# Tuning a nanobody against a DUF3806 protein

The target is a DUF3806 domain-containing protein from Dermacoccaceae, possibly a single domain of it: MSDNDIRIQPLDRAAHRALTGWIADAERAGIDIDDASSMEKAYEDYFTSVQETPAAERTDPTQVLTMIGIAMGEHVQRRTEVSWRVATDADGPDLALVGADETGVFFPVDPVADNWNAGQRGWLAEFTEQVVASLGAPPA

The starting binder is a 114-residue nanobody: DVQLQESGGGLVQAGGSLRLSCAASGSIITFAEVGWWRQAPGKEREFVARILFATATTLADSVKGRFTISIDSAENTLALQMNRLKPEDTAVYYCFAYRRRDYWGQGTQVTVSS

Backbone model:
Amino acid sequence: MSDNDIRIQPLDRAAHRALTGWIADAERAGIDIDDASSMEKAYEDYFTSVQETPAAERTDPTQVLTMIGIAMGEHVQRRTEVSWRVATDADGPDLALVGADETGVFFPVDPVADNWNAGQRGWLAEFTEQVVASLGAPPA
Amino acid sequence: DVQLQESGGGLVQAGGSLRLSCAASGSIITFAEVGWWRQAPGKEREFVARILFATATTLADSVKGRFTISIDSAENTLALQMNRLKPEDTAVYYCFAYRRRDYWGQGTQVTVSS
Repeated sequence: MSDNDIRIQPLDRAAHRALTGWIADAERAGIDIDDASSMEKAYEDYFTSVQETPAAERTDPTQVLTMIGIAMGEHVQRRTEVSWRVATDADGPDLALVGADETGVFFPVDPVADNWNAGQRGWLAEFTEQVVASLGAPPA
Repeated sequence: DVQLQESGGGLVQAGGSLRLSCAASGSIITFAEVGWWRQAPGKEREFVARILFATATTLADSVKGRFTISIDSAENTLALQMNRLKPEDTAVYYCFAYRRRDYWGQGTQVTVSS
């Protein structure tokens, strides 16, 4: 599948279980999904713990970054009109946020992984709230 | 890899209009953000207009009321209608799209003469 191709599908049963599992994991880790600062604190604490771990003892961060990315995505979904979908591109299927009529595909784990790999801190809460503000929060 | 190609630039008198178009090799309505940026000589690239999730439109203050951004899903293009052009609108205009990573066009020159 080329970079030009993306297939959007509703959550099937397995994808729905994965999504709810990631959200539950985030909550067990102490993340308040409704508080962008809570997600940033989790990211910052994990970043610090890895820096304090000898390089040879560090583990693959993928599961923690996925958990945080899904938590951020769920925050955005709760406050805007986007929906969770499975989006498949050349890299395979992933959980994504999609606009009405399959418009706009956003992979919330991507900015978390990209910023992590770039060593960036202090960005997550602001990024999350800017996305919500740009899409227009629904009435309380 | 997604490719973006702008067209429609040129020379126009102040007060005139131009319509820029951006053709995309991927389905444009699936990008989380599409938009236009511009760069005048010796200046930093600056934001002009964007559409998030094909619905949420934002324009820079300097172009509100004069520029309109739209998606033509049938032609798979992003358009920028520029009206009441001013000499300060002179710049290279770049098409921008985001899905997983940033994609930039090569730019099209817009020159507004007084």

The site centers on target strand residues V98, G99 and T103 to F106, with the hydrophobic V82 and L135 nearby. It also includes an acidic cluster (D89, D94 and D110) and an N-terminal loop carrying D3, N4 and I6. Numbering runs sequentially along each chain, without an antibody scheme.

Every structure and every effect on binding here comes from computation, not experiment.

## Round 1: R100Y

Is R100Y, in the binder's CDR3, tolerated without loss of affinity? No, predicted affinity falls sharply.

R100 forms salt bridges with the target's D89, D94 and D110 and rests against its F107. With tyrosine, the binder cannot be placed reliably. A neutral ring probably cannot stand in for a positive charge among three carboxylates.

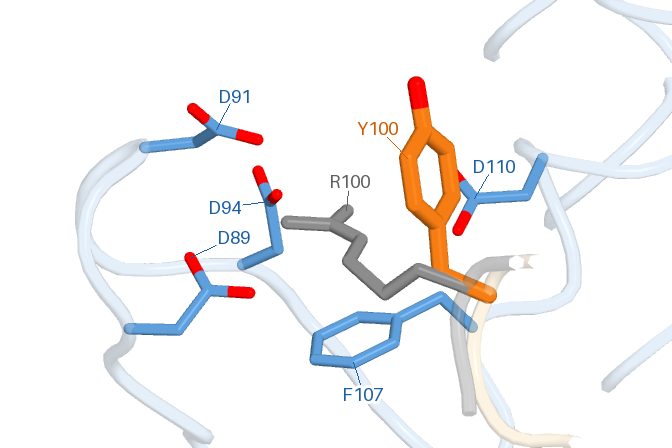
R100Y laid onto the earlier pose near D89, D94, F107 and D110, with the old side chain gray, the new one orange and target residues blue. Throughout, dashed lines are the polar contacts of just the one model drawn; some don't hold up in repeat predictions, and the text doesn't count them.

## Round 2: I29Y and R100F

Is the variant with I29Y in CDR1 and R100F in CDR3 better, worse or a tie? Far worse, by prediction.

I29 touches the target's T103 and shares a backbone hydrogen bond with its G104. The variant has no trustworthy pose. Losing R100's charge again could account for that, so I29Y cannot be judged separately.

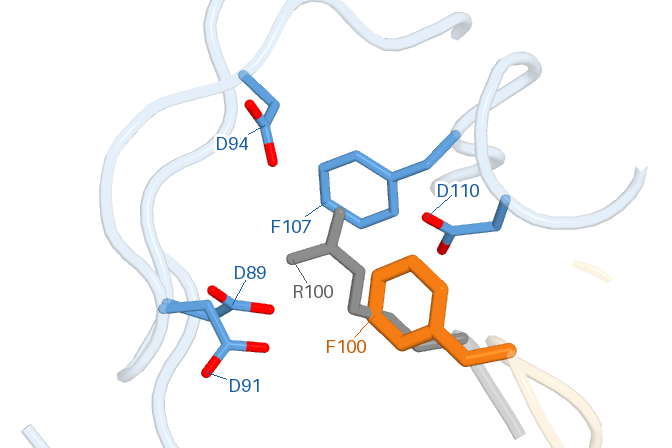
R100F laid onto the earlier pose near target D89, D94, F107 and D110.

## Round 3: L52Y

Does L52Y, in CDR2, strengthen the binder's hold? No, modelled binding gets weaker.

L52 only grazes the target's helical S134 and L135. Tyrosine finds no lasting contact, and the neighboring F53 loses its backbone hydrogen bond to target T103. The larger ring may unsettle the loop.

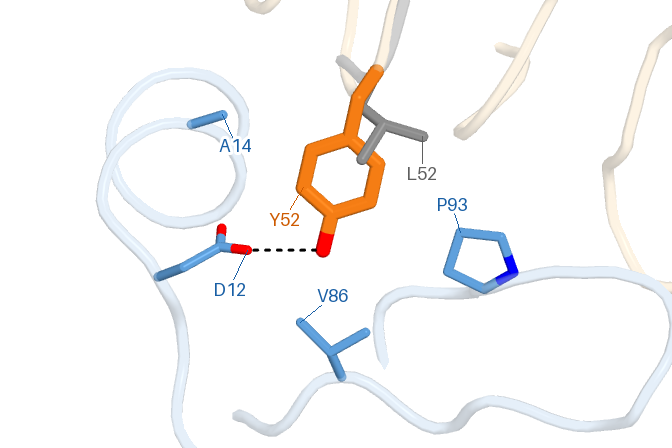
L52Y, with the old binder laid onto the new pose, near target D12, A14, V86 and P93.

## Round 4: I29S

Does I29S damage binding? It doesn't; computed binding is about the same.

Serine gives up the contact with target T103 but keeps the backbone bond to G104, while the binder's R100 adds packing against D110. The backbone seems to matter more here than the side chain. With no clear gain, I29 stays.

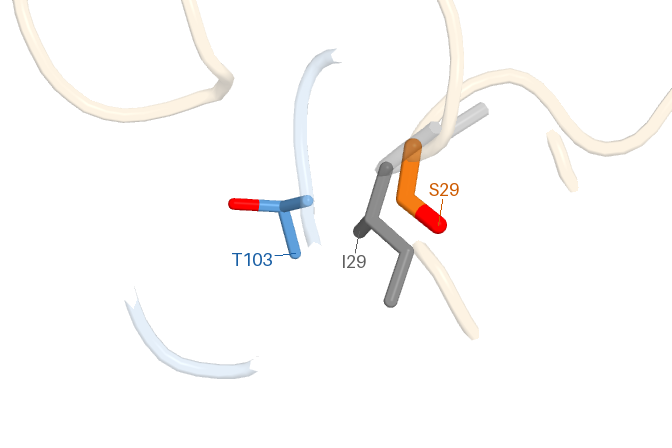
I29S beside target T103.

## Round 5: F53T

Can CDR2 take F53T without losing affinity? No, predicted affinity drops.

F53 nestles among the target's V82, V98, G99, G104, F106 and L135, and makes a backbone hydrogen bond to T103. The threonine variant sits differently, with T53 just brushing target D114 and N115. A small polar side chain probably cannot fill that hydrophobic pocket.

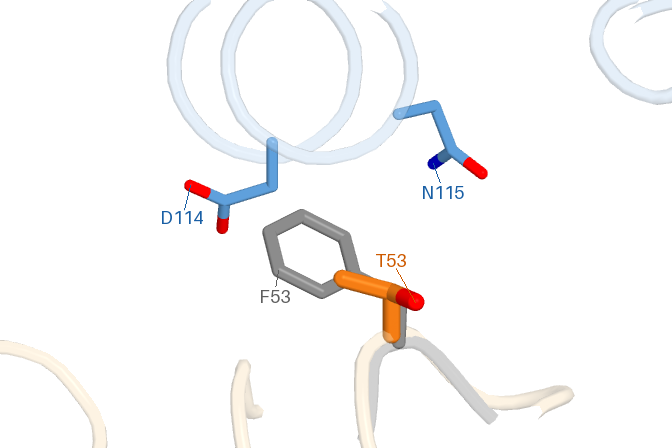
F53T, with the old binder laid onto the new pose, near target D114 and N115.

## Round 6: F53R

Does F53R come out better, worse or level? Worse, in the model.

The pose changes again, and arginine lies against target D114 and N115, away from the phenylalanine's pocket. It has bulk, but its charge is likely unwelcome in such nonpolar surroundings.

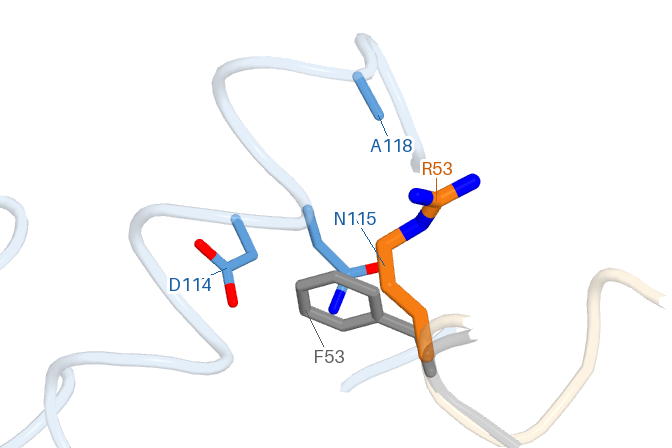
F53R, with the old binder laid onto the new pose, near target D114, N115 and A118.

## Round 7: T30P

Does T30P, in CDR1, tighten the grip on the target? No, predicted binding gets much weaker.

Threonine and proline both touch target I6 and share a backbone hydrogen bond with V105, so the contacts don't explain the loss. Proline's rigid ring may strain the loop where it pairs with the target strand.

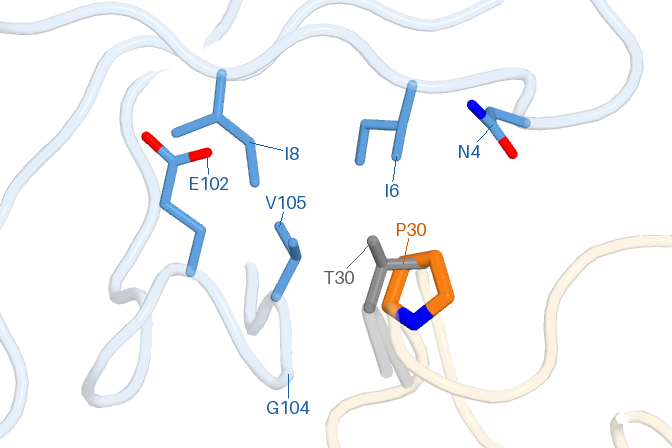
T30P near target I6, G104 and V105.

## Round 8: R99K and R101K

Do R99K and R101K, both in CDR3, harm binding? They do; computed binding suffers badly.

R99 hydrogen-bonds to the backbone of target D3 and touches I6, while R101 forms a salt bridge with D3. With two lysines, no dependable pose emerges. The charge is preserved, so arginine's reach or hydrogen-bonding geometry may matter, though this round cannot say at which position.

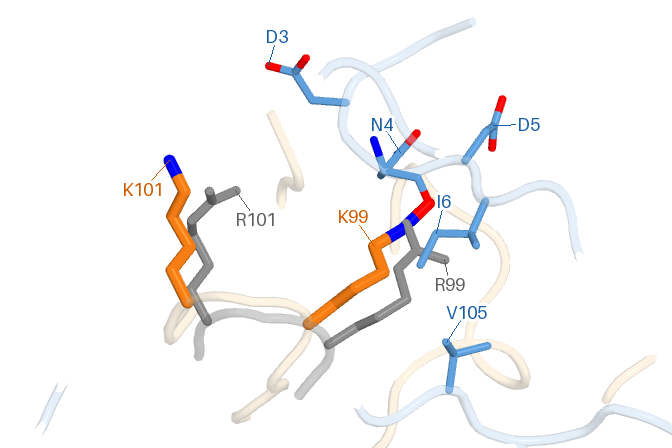
R99K and R101K near target D3, N4 and I6.

## Round 9: T30S

Is T30S tolerated without loss of affinity? Yes, and predicted affinity even improves.

Serine keeps the backbone bond to target V105 and drops the contact with I6. A lost contact does not explain a gain, but a small, unbranched residue may let the backbone settle more easily than threonine or proline does. This variant becomes the best design so far.

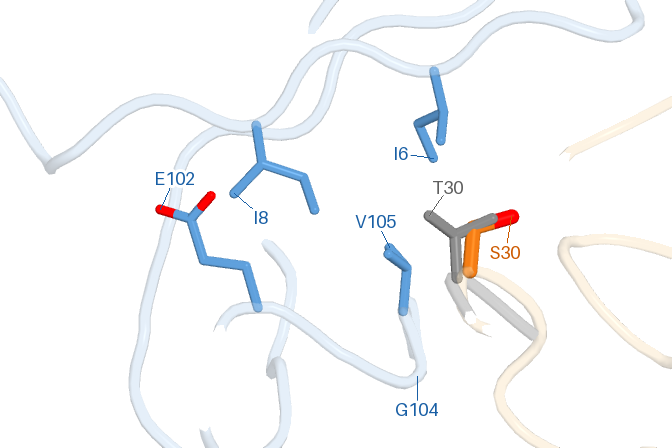
T30S near target I6, G104 and V105.

## Round 10: F53Y

Is F53Y better, worse or a tie against the best design so far? Far worse, the model predicts.

Tyrosine adds only a hydroxyl, yet the binder no longer has a convincing pose. The pocket around target V98, G99 and F106 may offer that group neither room nor a hydrogen-bond partner.

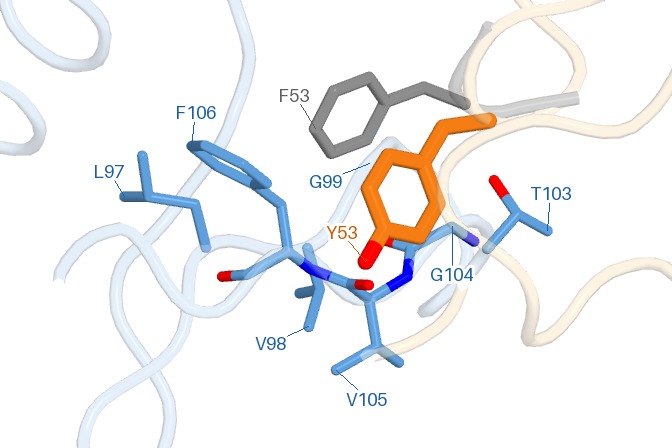
F53Y laid onto the earlier pose near target L97, V98, G99 and F106.

## Round 11: I29Q and F53L

Do I29Q and F53L together strengthen binding? No, it is expected to weaken.

Glutamine preserves I29's contacts with target T103 and G104. Leucine reaches V82, G104, V105 and L135, but misses V98, G99 and F106, and the backbone bond to T103 disappears. An underfilled pocket is the likelier cause, although neither replacement is tested alone.

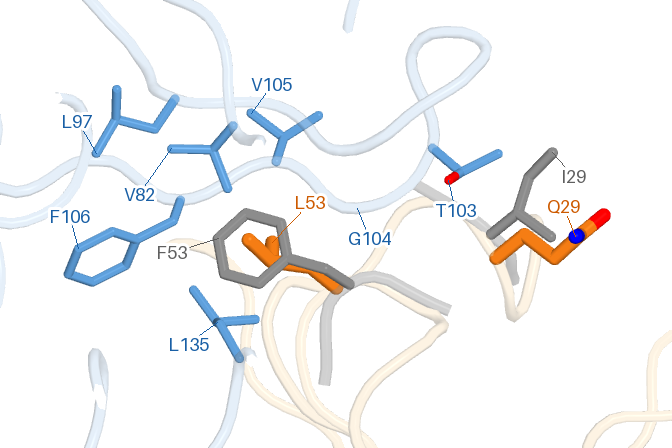
F53L and I29Q near target V82, T103, G104, F106 and L135.

## Round 12: A32F and R99V

Do A32F in CDR1 and R99V in CDR3 damage binding? They don't; predicted binding improves.

A32 touches target F106, and phenylalanine extends that contact to F127, a natural aromatic match. Valine gives up R99's bond to D3 and only skims I6. Elsewhere, the binder's R50 gains a hydrogen bond to S134, while its S25 loses one to N4 and its Y98 leaves F106.

Neither replacement can take sole credit, but arginine appears dispensable at 99 in this setting. Both carry forward.

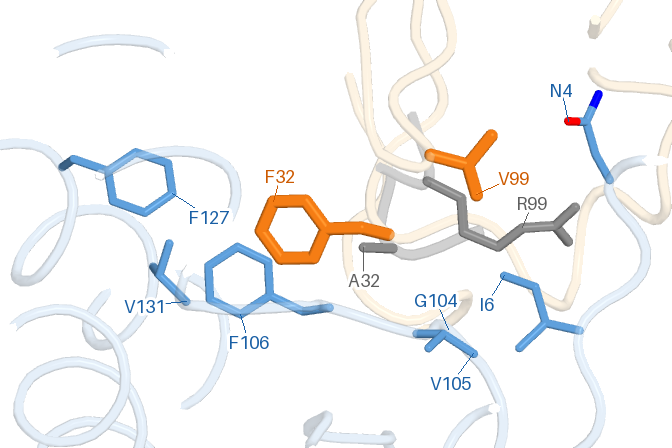
A32F and R99V near target I6, F106 and F127.

## Round 13: V34L

Does affinity survive V34L, in CDR1? Yes, and it is predicted to rise.

Neither valine nor leucine keeps up any contact with the target, so the effect is presumably indirect, perhaps through repacking beneath the loop. The binder's S27 gains a backbone hydrogen bond to target N4, its F31 meets N4 too, and its V99 settles against I6. The R50 bond to S134 is lost. V34L joins the best design so far.

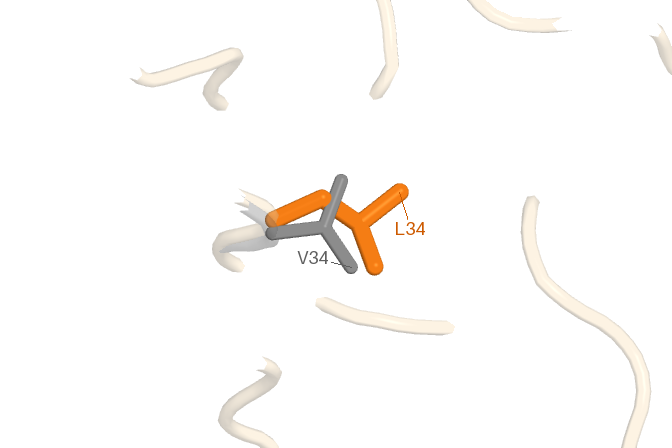
V34L, with no target residue close enough to be drawn.

## Round 14: L52F and Y103Q

Are L52F in CDR2 and Y103Q in CDR3 together better, worse or a tie? Worse, as modelled.

L52 now touches target V131. Phenylalanine adds S134, and the binder's F32 picks up F127 and V131. But glutamine loses Y103's hydrogen bond to target D3, and the binder's V2, S27 and F31 all let go of N4. Losses at the N-terminal loop seem to outweigh the added packing, though neither replacement can be blamed alone.

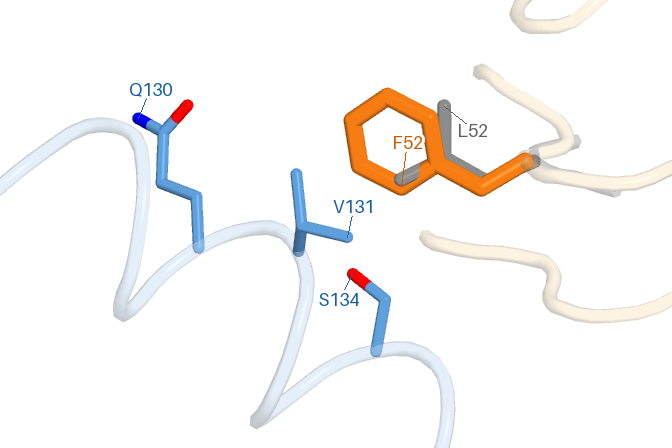
L52F near target Q130, V131 and S134.

## Round 15: G26N

Does G26N, in CDR1, give a firmer hold? No, predicted binding stays roughly where it was.

Asparagine turns glycine's glancing contact with target N4 into a fuller one, but the binder's Y103 loses its bond to D3. The two changes may cancel, and G26 stays.

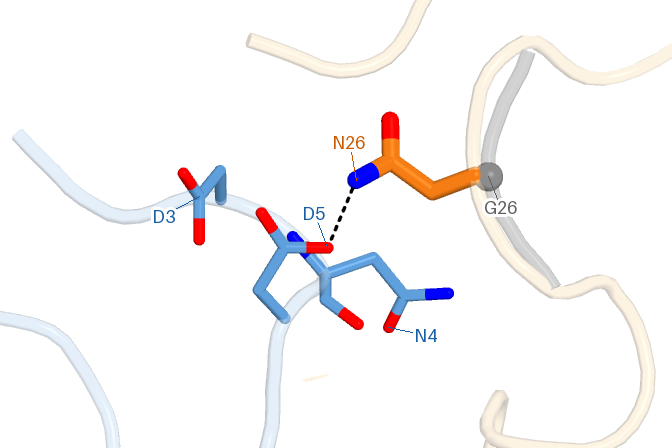
G26N near target D3, N4 and D5.

## Round 16: R100T

Does R100T hurt binding? It does; computed binding suffers severely.

Threonine is short and uncharged, unable to form arginine's salt bridges with target D89, D94 and D110, and the model finds no credible pose. Small and aromatic replacements fail alike here, which points to the missing charge.

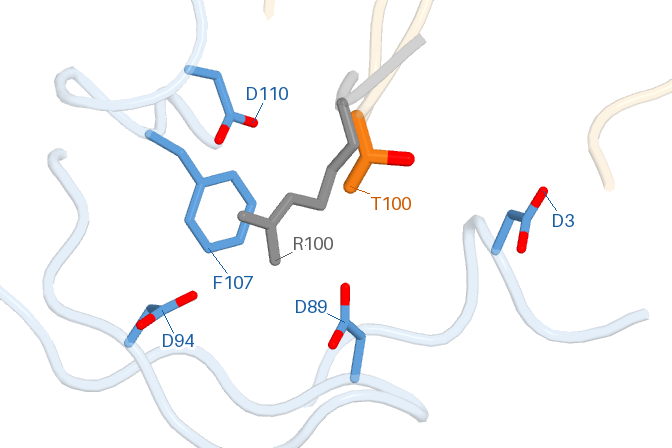
R100T laid onto the earlier pose near target D89, D94, F107 and D110.

## The resulting design

The best design overall comes from round 13 and carries T30S, A32F, V34L and R99V. Its interface is confidently modelled, and it is predicted to bind far better than the start.

Its sequence is: DVQLQESGGGLVQAGGSLRLSCAASGSIISFFELGWWRQAPGKEREFVARILFATATTLADSVKGRFTISIDSAENTLALQMNRLKPEDTAVYYCFAYVRRDYWGQGTQVTVSS

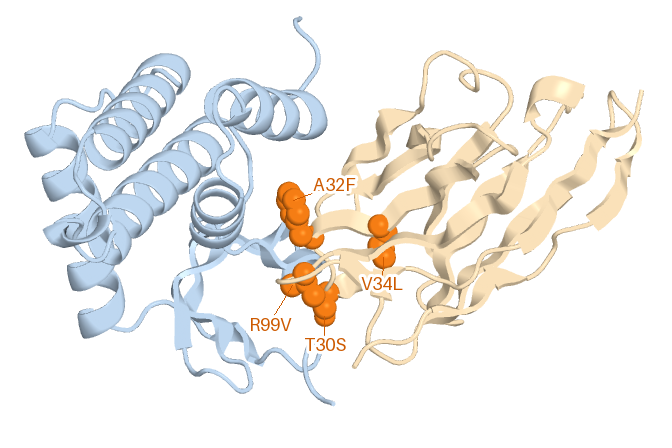
The final complex, with the target pale blue, the binder pale orange and side chains that differ from the start as orange spheres.

## What this target wants

The predictions favor two anchors on the binder: arginine at 100, facing the target's three aspartates, and phenylalanine at 53, filling the hydrophobic pocket by V82, V98, F106 and L135. Between them, CDR1 pairs its backbone with target G104 and V105. Position 29 accepts isoleucine or serine, while 30 does best with serine.

They also favor F32 against target F106 together with V99 against I6, and leucine at 34 as indirect support. Contacts with the target's N-terminal loop look worth keeping, including those of R101 and Y103 with D3, though neither residue is replaced alone.

The models argue against neutral residues at 100, smaller, charged or hydroxyl-bearing residues at 53, proline at 30, tyrosine at 52, and lysines at both 99 and 101.